# Side-chain replacements in a minibinder against a DUF86 domain-containing protein

The target is a DUF86 domain-containing protein from Bacteroidales.

Target sequence: MTLRILDLLTQIEESCCIIQQRTSGINTYQDFLLSPDGMFILDGVCMKLIFIGESVKNIDKITNHTLLINYPEVPWKDLMGLRDIIVHQYHRIDAEAIFDTLQNDIPNLLATISEIKLILSSQY

Starting binder sequence: SNYYKYLFEFIEDYEQTMDLLEEVLEEELAAGGEETEEEDIEAYEDKAEFFDLMLEIFLKFFIKVVQ

Co-folded model of the target and the binder:
Amino acid sequence: MTLRILDLLTQIEESCCIIQQRTSGINTYQDFLLSPDGMFILDGVCMKLIFIGESVKNIDKITNHTLLINYPEVPWKDLMGLRDIIVHQYHRIDAEAIFDTLQNDIPNLLATISEIKLILSSQY
Amino acid sequence: SNYYKYLFEFIEDYEQTMDLLEEVLEEELAAGGEETEEEDIEAYEDKAEFFDLMLEIFLKFFIKVVQ
Repeated sequence: MTLRILDLLTQIEESCCIIQQRTSGINTYQDFLLSPDGMFILDGVCMKLIFIGESVKNIDKITNHTLLINYPEVPWKDLMGLRDIIVHQYHRIDAEAIFDTLQNDIPNLLATISEIKLILSSQY
Repeated sequence: SNYYKYLFEFIEDYEQTMDLLEEVLEEELAAGGEETEEEDIEAYEDKAEFFDLMLEIFLKFFIKVVQ
């Protein structure tokens, strides 16, 4: 159980880092929309957000809803819903909402995941 | 820009997420019982919906790369 949670946390952490690397040239939400490169980057971000959302949902299930509740600074329910939103709204994807998620939520998620990993790793 | 780089990254991202969704589905099927039948159906639908999105995005990449 703990090793699986740590593995999922590591994959979320890696996904956050990859998003930040891929979006280093995206300074406003319009940058997603102004070129083919920006649009491909947006698609890649959406794919990673889907993975993050499903991974968060799986951690919450494995922990019987007892772990993530301790870290209310992250909008866990919103993150868990990302696959459903992205899959069903892809044709009308809101680049500004995606950009806001990257700016406001990804840094907090990354920091919180790193904290959770440290705490869990210290508990033998 | 390097469309082949984006396509390769997309394939890797798809495989990662599909692997996770397949693991979730396998776990739901192994659980058994009547309550898990609804979870099994949901897991199948989640995987199918993601697969459909992947095909749509892949076709977009392929058209751009070929042109």

All structures and binding changes here are computed rather than measured, and reflect how a predictive model judges each variant's interface.

Step 1. Each variant is compared with the reference, the best design so far, which at first is the starting binder. This one combines E to L at position 9, in the first helix, with F to Y at position 50, in the second. Binder E9 forms a salt bridge with target R22, while binder F50 rests on target M47 and I50. The pair is disfavored by the calculation and is dropped. Both new side chains keep those neighbors, but leucine cannot form the salt bridge. Either that loss or a hydroxyl placed against a nonpolar patch could be responsible.

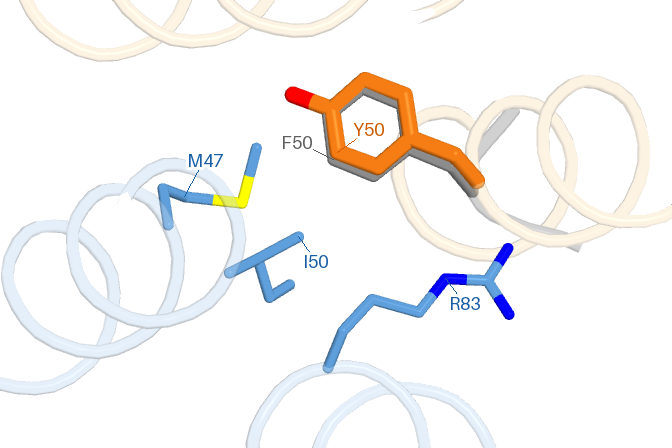
F to Y at position 50, with the old side chain in gray, the new one in orange, and target M47, I50 and R83 in blue. Here and below, any dashes link polar atoms that lie close in one sampled model; the text follows the consensus of the predictions, so the two can differ.

Step 2. The replacement is Q to D at position 16, in the first helix, where glutamine hydrogen-bonds to target K48 and lies against target F51. The calculation is essentially indifferent, and the reference stays. Aspartate still touches target F51 but lacks the hydrogen bond, which suggests that this bond contributes little.

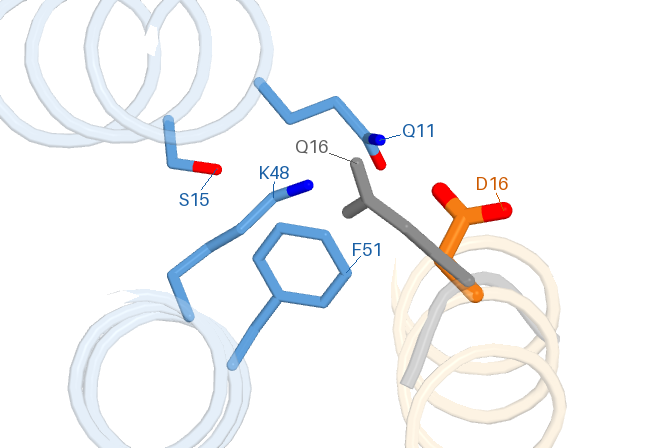
Q to D at position 16, beside target Q11, S15, K48 and F51.

Step 3. Near the start of the first helix, Y to L at position 6 removes a ring that contacts target D37, F40 and I41. The calculation strongly disfavors it, so tyrosine remains. The model cannot place this variant reliably, leaving no new contacts to inspect. Leucine is hydrophobic but smaller and branched, and it may be unable to cover the surface that a flat ring covers.

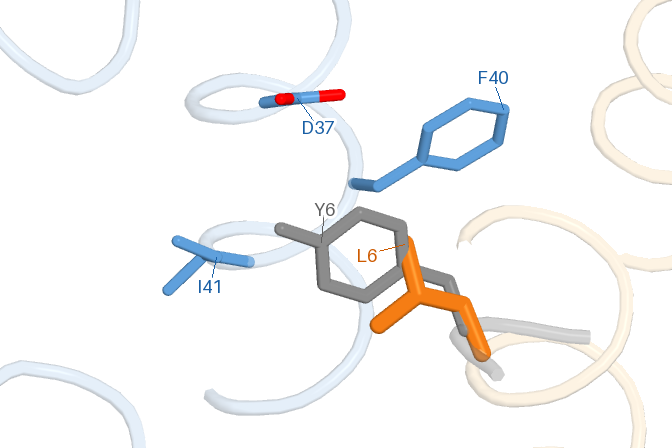
Y to L at position 6, with target D37, F40 and I41.

Step 4. This step pairs Y to W at position 6 with E to I at position 28. The tyrosine sits on target D37, F40 and I41, and the glutamate, at the far end of the same helix, forms a salt bridge with target K61. The result is about level with the reference, and neither replacement is kept. Tryptophan covers target F40 and I41 and hydrogen-bonds to D37, while isoleucine finds no lasting partner. Another aromatic ring therefore seems acceptable at position 6, although a gain at one site could be masking a loss at the other.

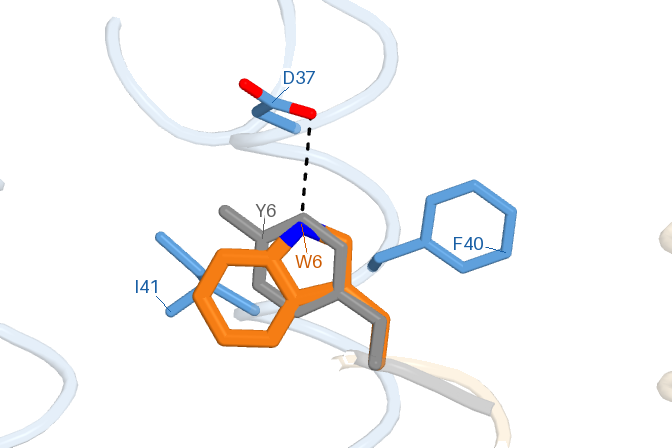
Y to W at position 6, with target D37, F40 and I41.

Step 5. In the second helix, K to H at position 60 alters a lysine that makes a salt bridge to target D43 and a hydrogen bond to target Y90. The calculation shows no real preference, so lysine stays. Histidine loses both interactions and simply leans on target Y90. Polar pairs must compete with water, which may be why these seem dispensable.

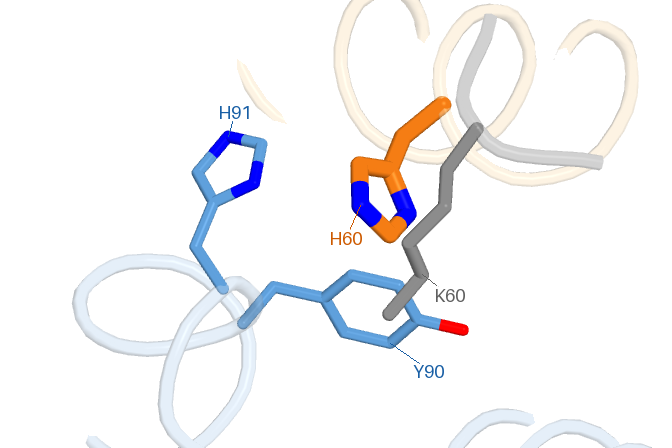
K to H at position 60 near target Y90 and H91, with the old binder laid onto the new pose.

Step 6. Two replacements fall in the first helix: Y to M at position 6 and L to S at position 20. The tyrosine meets target D37, F40 and I41, and the leucine meets target F51, E54 and S55. Together they are heavily disfavored by the calculation and are discarded. No dependable arrangement of the complex emerges. Losing the ring might be enough, as in step 3, but small, polar serine also removes hydrophobic surface, and the two effects cannot be separated.

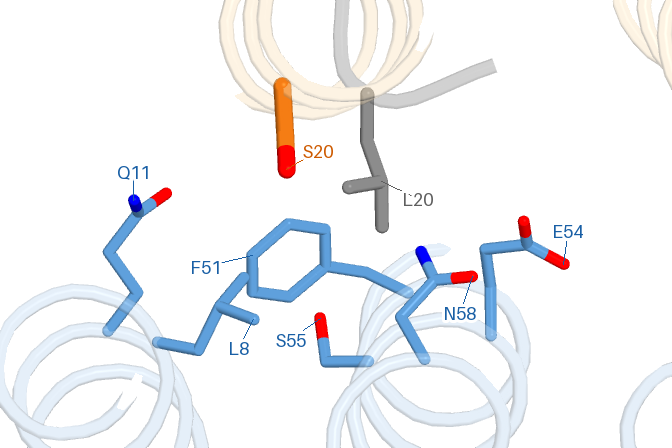
L to S at position 20, among target L8, Q11, F51, E54, S55 and N58.

Step 7. D to K at position 13 reverses a charge midway along the first helix. The aspartate forms salt bridges with target R22 and K48 and also touches target M47. This variant is disfavored by a wide margin, and aspartate is retained. Its position on the target is too uncertain to interpret. The likely cause is electrostatic: a positive lysine would be repelled by the same basic residues that attract the aspartate.

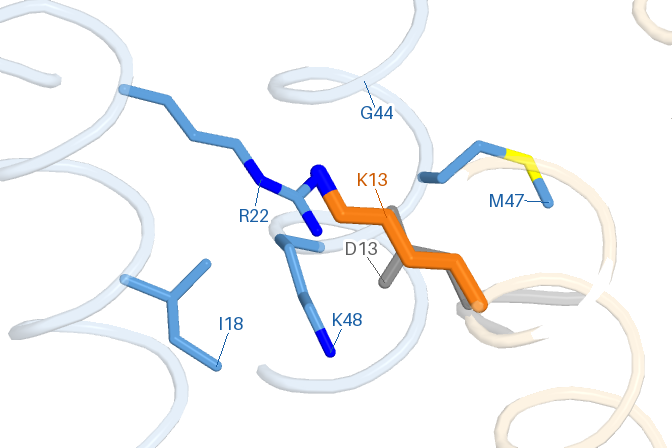
D to K at position 13 near target I18, R22, G44, M47 and K48, with the variant laid onto the earlier design's pose.

Step 8. The replacement is L to N at position 53, in the second helix, where leucine lies against target V87 and Y90. It is favored by the calculation, and this variant becomes the reference. Asparagine stays beside target V87, leaves Y90 and hydrogen-bonds to R83. Elsewhere, binder V24 and F50 gain contacts with target N58 and E54, respectively, while binder Y3 and L21 lose theirs with target P36 and E54. The hydrogen bond plausibly helps, though these wider adjustments may share the credit.

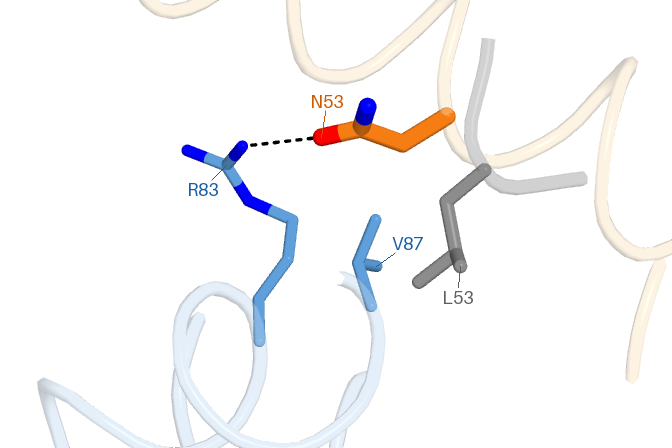
L to N at position 53 near target R83 and V87, with the old binder laid onto the new pose.

Step 9. F to M at position 10 exchanges a first-helix ring resting on target M47 for a flexible chain. The calculation disfavors the exchange, leaving the reference unchanged. Methionine keeps target M47 and also reaches D43, but binder Y14 loses touch with target M47. A rigid ring may fill this space and support its neighbors better, even though methionine touches more residues.

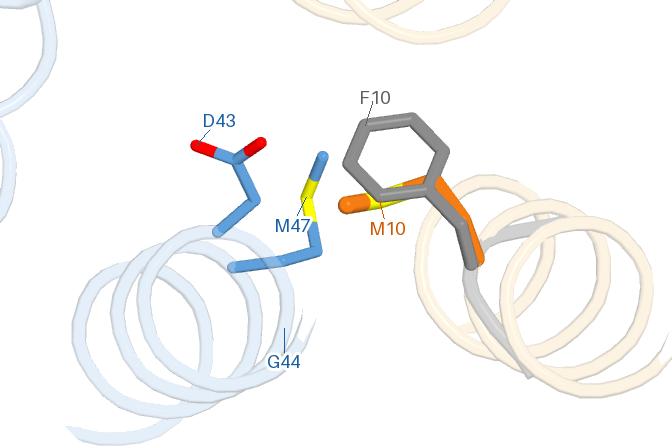
F to M at position 10, facing target D43, G44 and M47.

Step 10. Q to Y at position 16 puts a ring in place of the glutamine that hydrogen-bonds to target K48 and touches target F51. The variant is strongly disfavored and is set aside. Tyrosine keeps the contact with target F51 and loses the hydrogen bond. Aspartate does the same in step 2 without penalty, so these contacts do not explain the result. The ring's bulk is one possible cause.

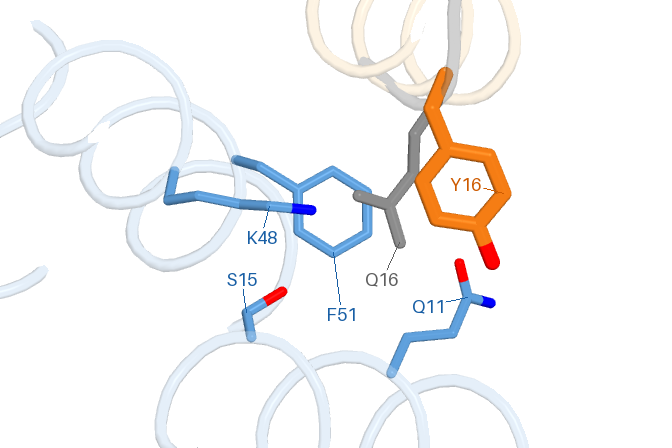
Q to Y at position 16, beside target Q11, S15, K48 and F51.

Step 11. In the second helix, I to D at position 57 introduces a charge where isoleucine contacts target V87 and Y90. The calculation strongly favors it, and the new reference carries both N53 and D57. Aspartate touches only target Y90, but the first helix gains contacts: binder Y3 regains target P36, binder Y6 hydrogen-bonds to target D37, and binder F10 reaches target G44. Binder D46 loses its salt bridge to target R83 but also escapes the like charges of target E54 and D84. The benefit probably comes from how the whole binder settles, since aspartate itself gains no partner.

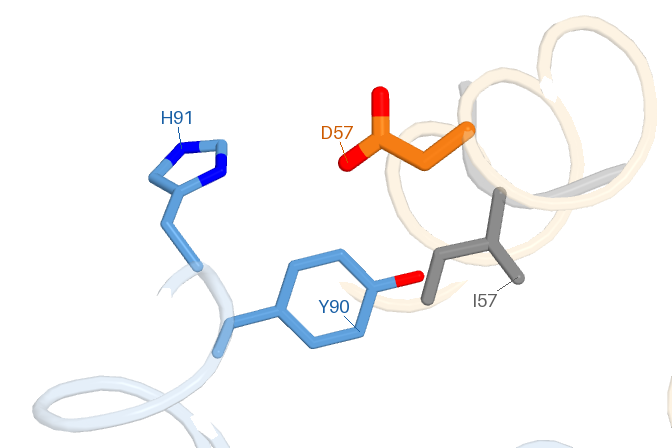
I to D at position 57 near target Y90 and H91, with the old binder laid onto the new pose.

Step 12. E to K at position 27 comes with F to M at position 62. The glutamate, in the first helix, forms a salt bridge with target R4, and the phenylalanine, in the second, touches target F40. The combination is sharply disfavored by the calculation, and neither is carried forward. Lysine now puts a positive charge near target R4, while methionine maintains contact with target F40. Repulsion is the more obvious explanation, but the lost ring may matter too.

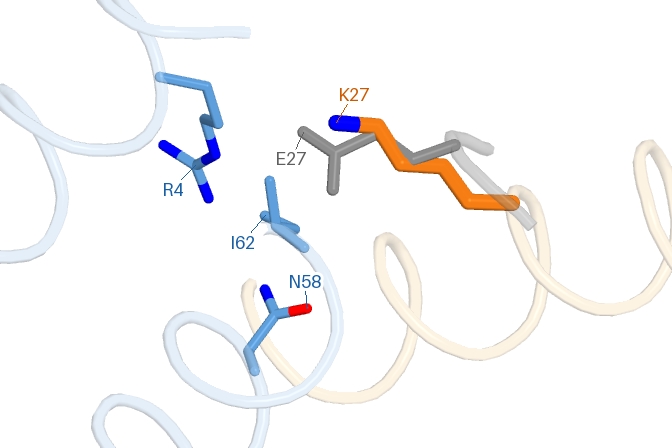
E to K at position 27, with target R4, N58 and I62.

Step 13. The replacement is F to Q at position 10, whose ring now lies across target D43, G44 and M47. The calculation strongly disfavors glutamine, so the ring stays. The model settles on no trustworthy binding geometry. Because glycine has no side chain, target G44 probably leaves a shallow hollow that a broad nonpolar ring fills better than a polar amide.

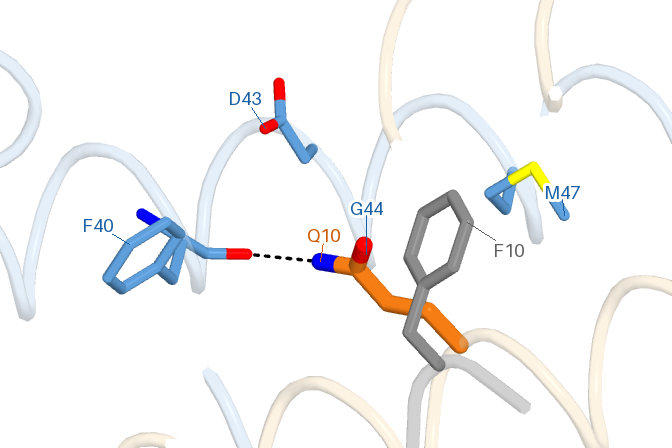
F to Q at position 10, facing target F40, D43, G44 and M47.

Step 14. F to L at position 58 shrinks a second-helix side chain that sits against target F40 and D43. Leucine is disfavored by the calculation and is not adopted. It reaches the same residues, although binder V65 loses contact with target F40 and binder F61 gains target P36. The smaller side chain may leave target F40 less well enclosed.

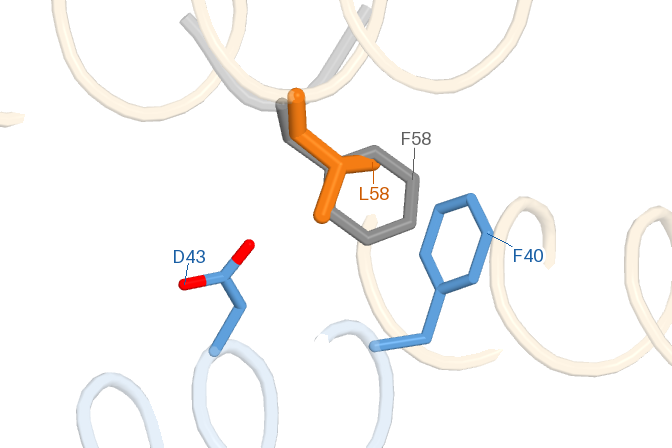
F to L at position 58, beside target F40 and D43.

Step 15. D to L at position 57 places a hydrophobic residue where aspartate touches target Y90. The calculation disfavors this, and aspartate remains. Leucine contacts target M47, V87 and Y90, but the binder shifts, and its Y3, Y6 and F10 give up the interactions gained in step 11. Taken with the isoleucine result, this suggests that a branched hydrophobic residue here makes local contacts at the expense of the first helix's fit.

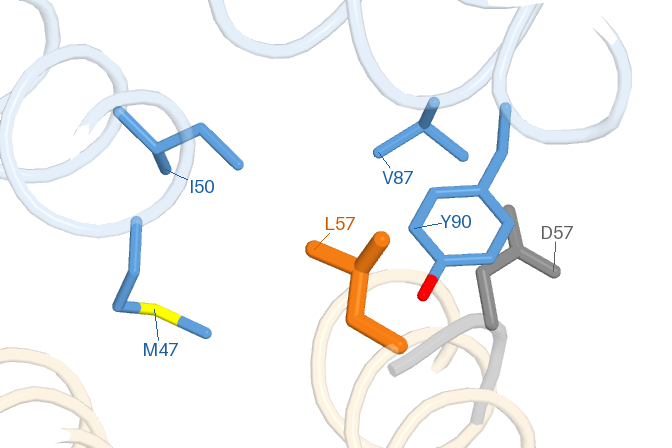
D to L at position 57 near target M47, I50, V87 and Y90, with the old binder laid onto the new pose.

Step 16. V to I at position 24 enlarges a first-helix residue that touches target N58. The variant is neither favored nor disfavored to any clear degree, so valine stays. Isoleucine meets the same partner, and its extra carbon apparently adds nothing useful.

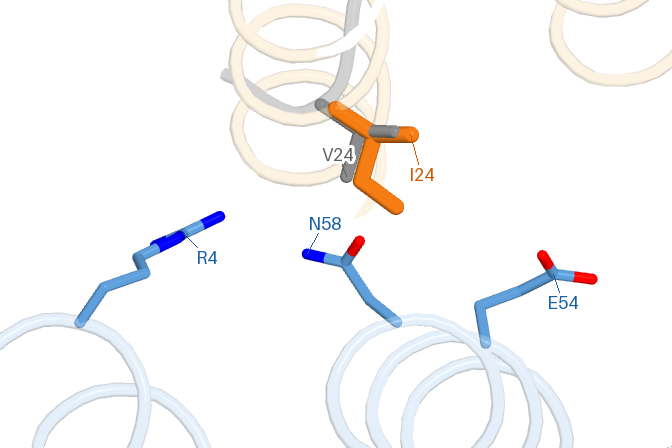
V to I at position 24, with target R4, E54 and N58.

Step 17. Late in the second helix, F to P at position 61 replaces a ring lying on target M39 and F40. The calculation heavily disfavors it, and the reference holds. Proline retains only target F40. Binder Y3 and V65 also lose target P36, and binder Y6 loses its hydrogen bond to target D37. Proline offers less surface and lacks the backbone NH used in helical hydrogen bonding, so both packing and helix shape may suffer.

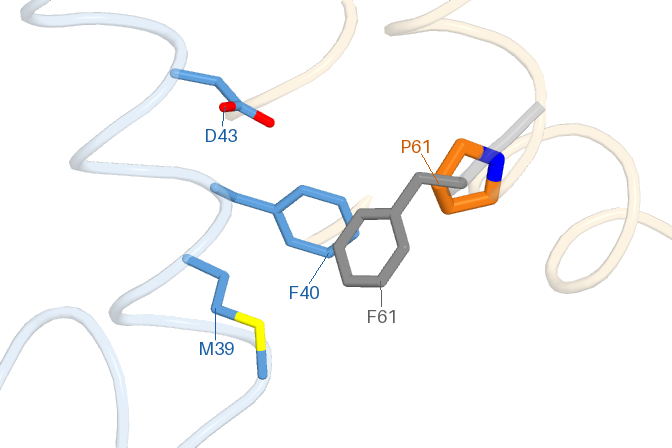
F to P at position 61, beside target M39, F40 and D43.

Step 18. This step combines Q to V at position 16 with F to V at position 51. The glutamine hydrogen-bonds to target K48 and touches target F51, while the binder's own F51, in the second helix, contacts target M47 and I50. The pair is favored by the calculation, and both replacements join the reference. Binder V16 rests on target F51 without the hydrogen bond, and binder V51 keeps only target M47. Binder L21 regains target E54, and binder D46 recovers its salt bridge with target R83. Smaller side chains may let the helices seat more comfortably, but neither valine is tested alone.

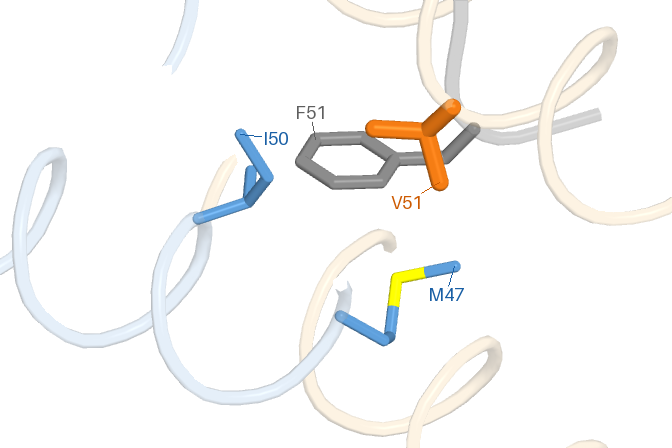
F to V at binder position 51, facing target M47 and I50.

Step 19. F to N at position 10 is paired with V to L at position 16. The ring covers target D43, G44 and M47, and the valine touches target F51. The calculation disfavors this variant by a large margin, and both replacements are dropped. The predicted complex is too uncertain to yield contacts. The glutamine result in step 13 points toward the polar amide at position 10 as the cause, though leucine could contribute.

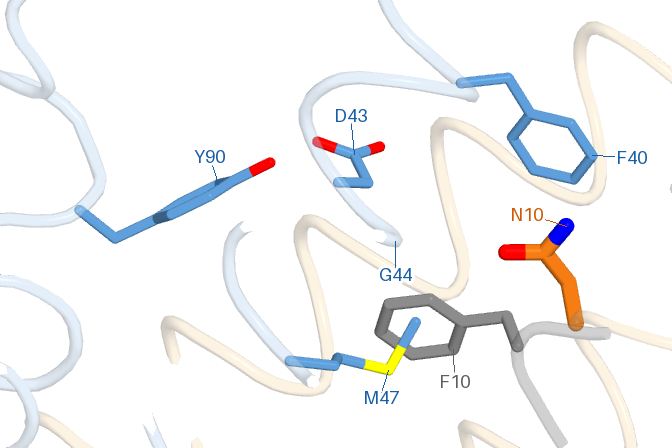
F to N at position 10, among target F40, D43, G44, M47 and Y90.

The best design overall is the reference from step 18, which carries Q to V at position 16, F to V at position 51, L to N at position 53 and I to D at position 57. It is strongly favored over the starting binder, and its interface is predicted with confidence.

Final binder sequence: SNYYKYLFEFIEDYEVTMDLLEEVLEEELAAGGEETEEEDIEAYEDKAEFVDNMLEDFLKFFIKVVQ

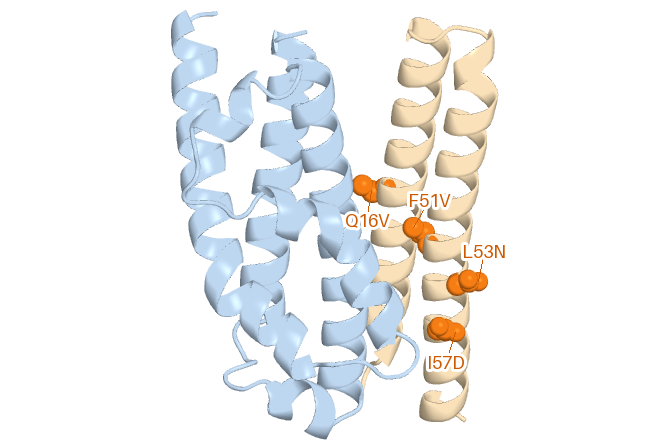
The whole final complex, with the target in pale blue, the binder in pale orange and the side chains that differ from the start as orange spheres.

Against this target, the predictions favor aromatic coverage of the helical surface running from target P36 to M47. Binder position 6 suits tyrosine, and apparently tryptophan, while phenylalanine is the preferred residue among those tried at positions 10, 58 and 61. They also favor acidic side chains opposite the target's basic ones. The clearest case is binder D13, paired with target R22 and K48. Support for binder E9 near target R22, binder E27 near target R4 and the hydrophobic binder L20 on target F51 comes only from paired replacements.

Beside target R83, V87 and Y90, the predictions prefer short polar residues, asparagine at binder position 53 and aspartate at 57. Their value may lie in the overall fit, since binder N53 has no steady target contact in the final model. Compact valines at binder positions 16 and 51 are favored as a pair, and positions 24 and 60 tolerate the replacements tried. For predicted binding, the things to avoid are nonaromatic residues at binder positions 6 and 10, positive charges facing the target's basic residues, tyrosine at 16, branched hydrophobic residues at 57 and proline at 61.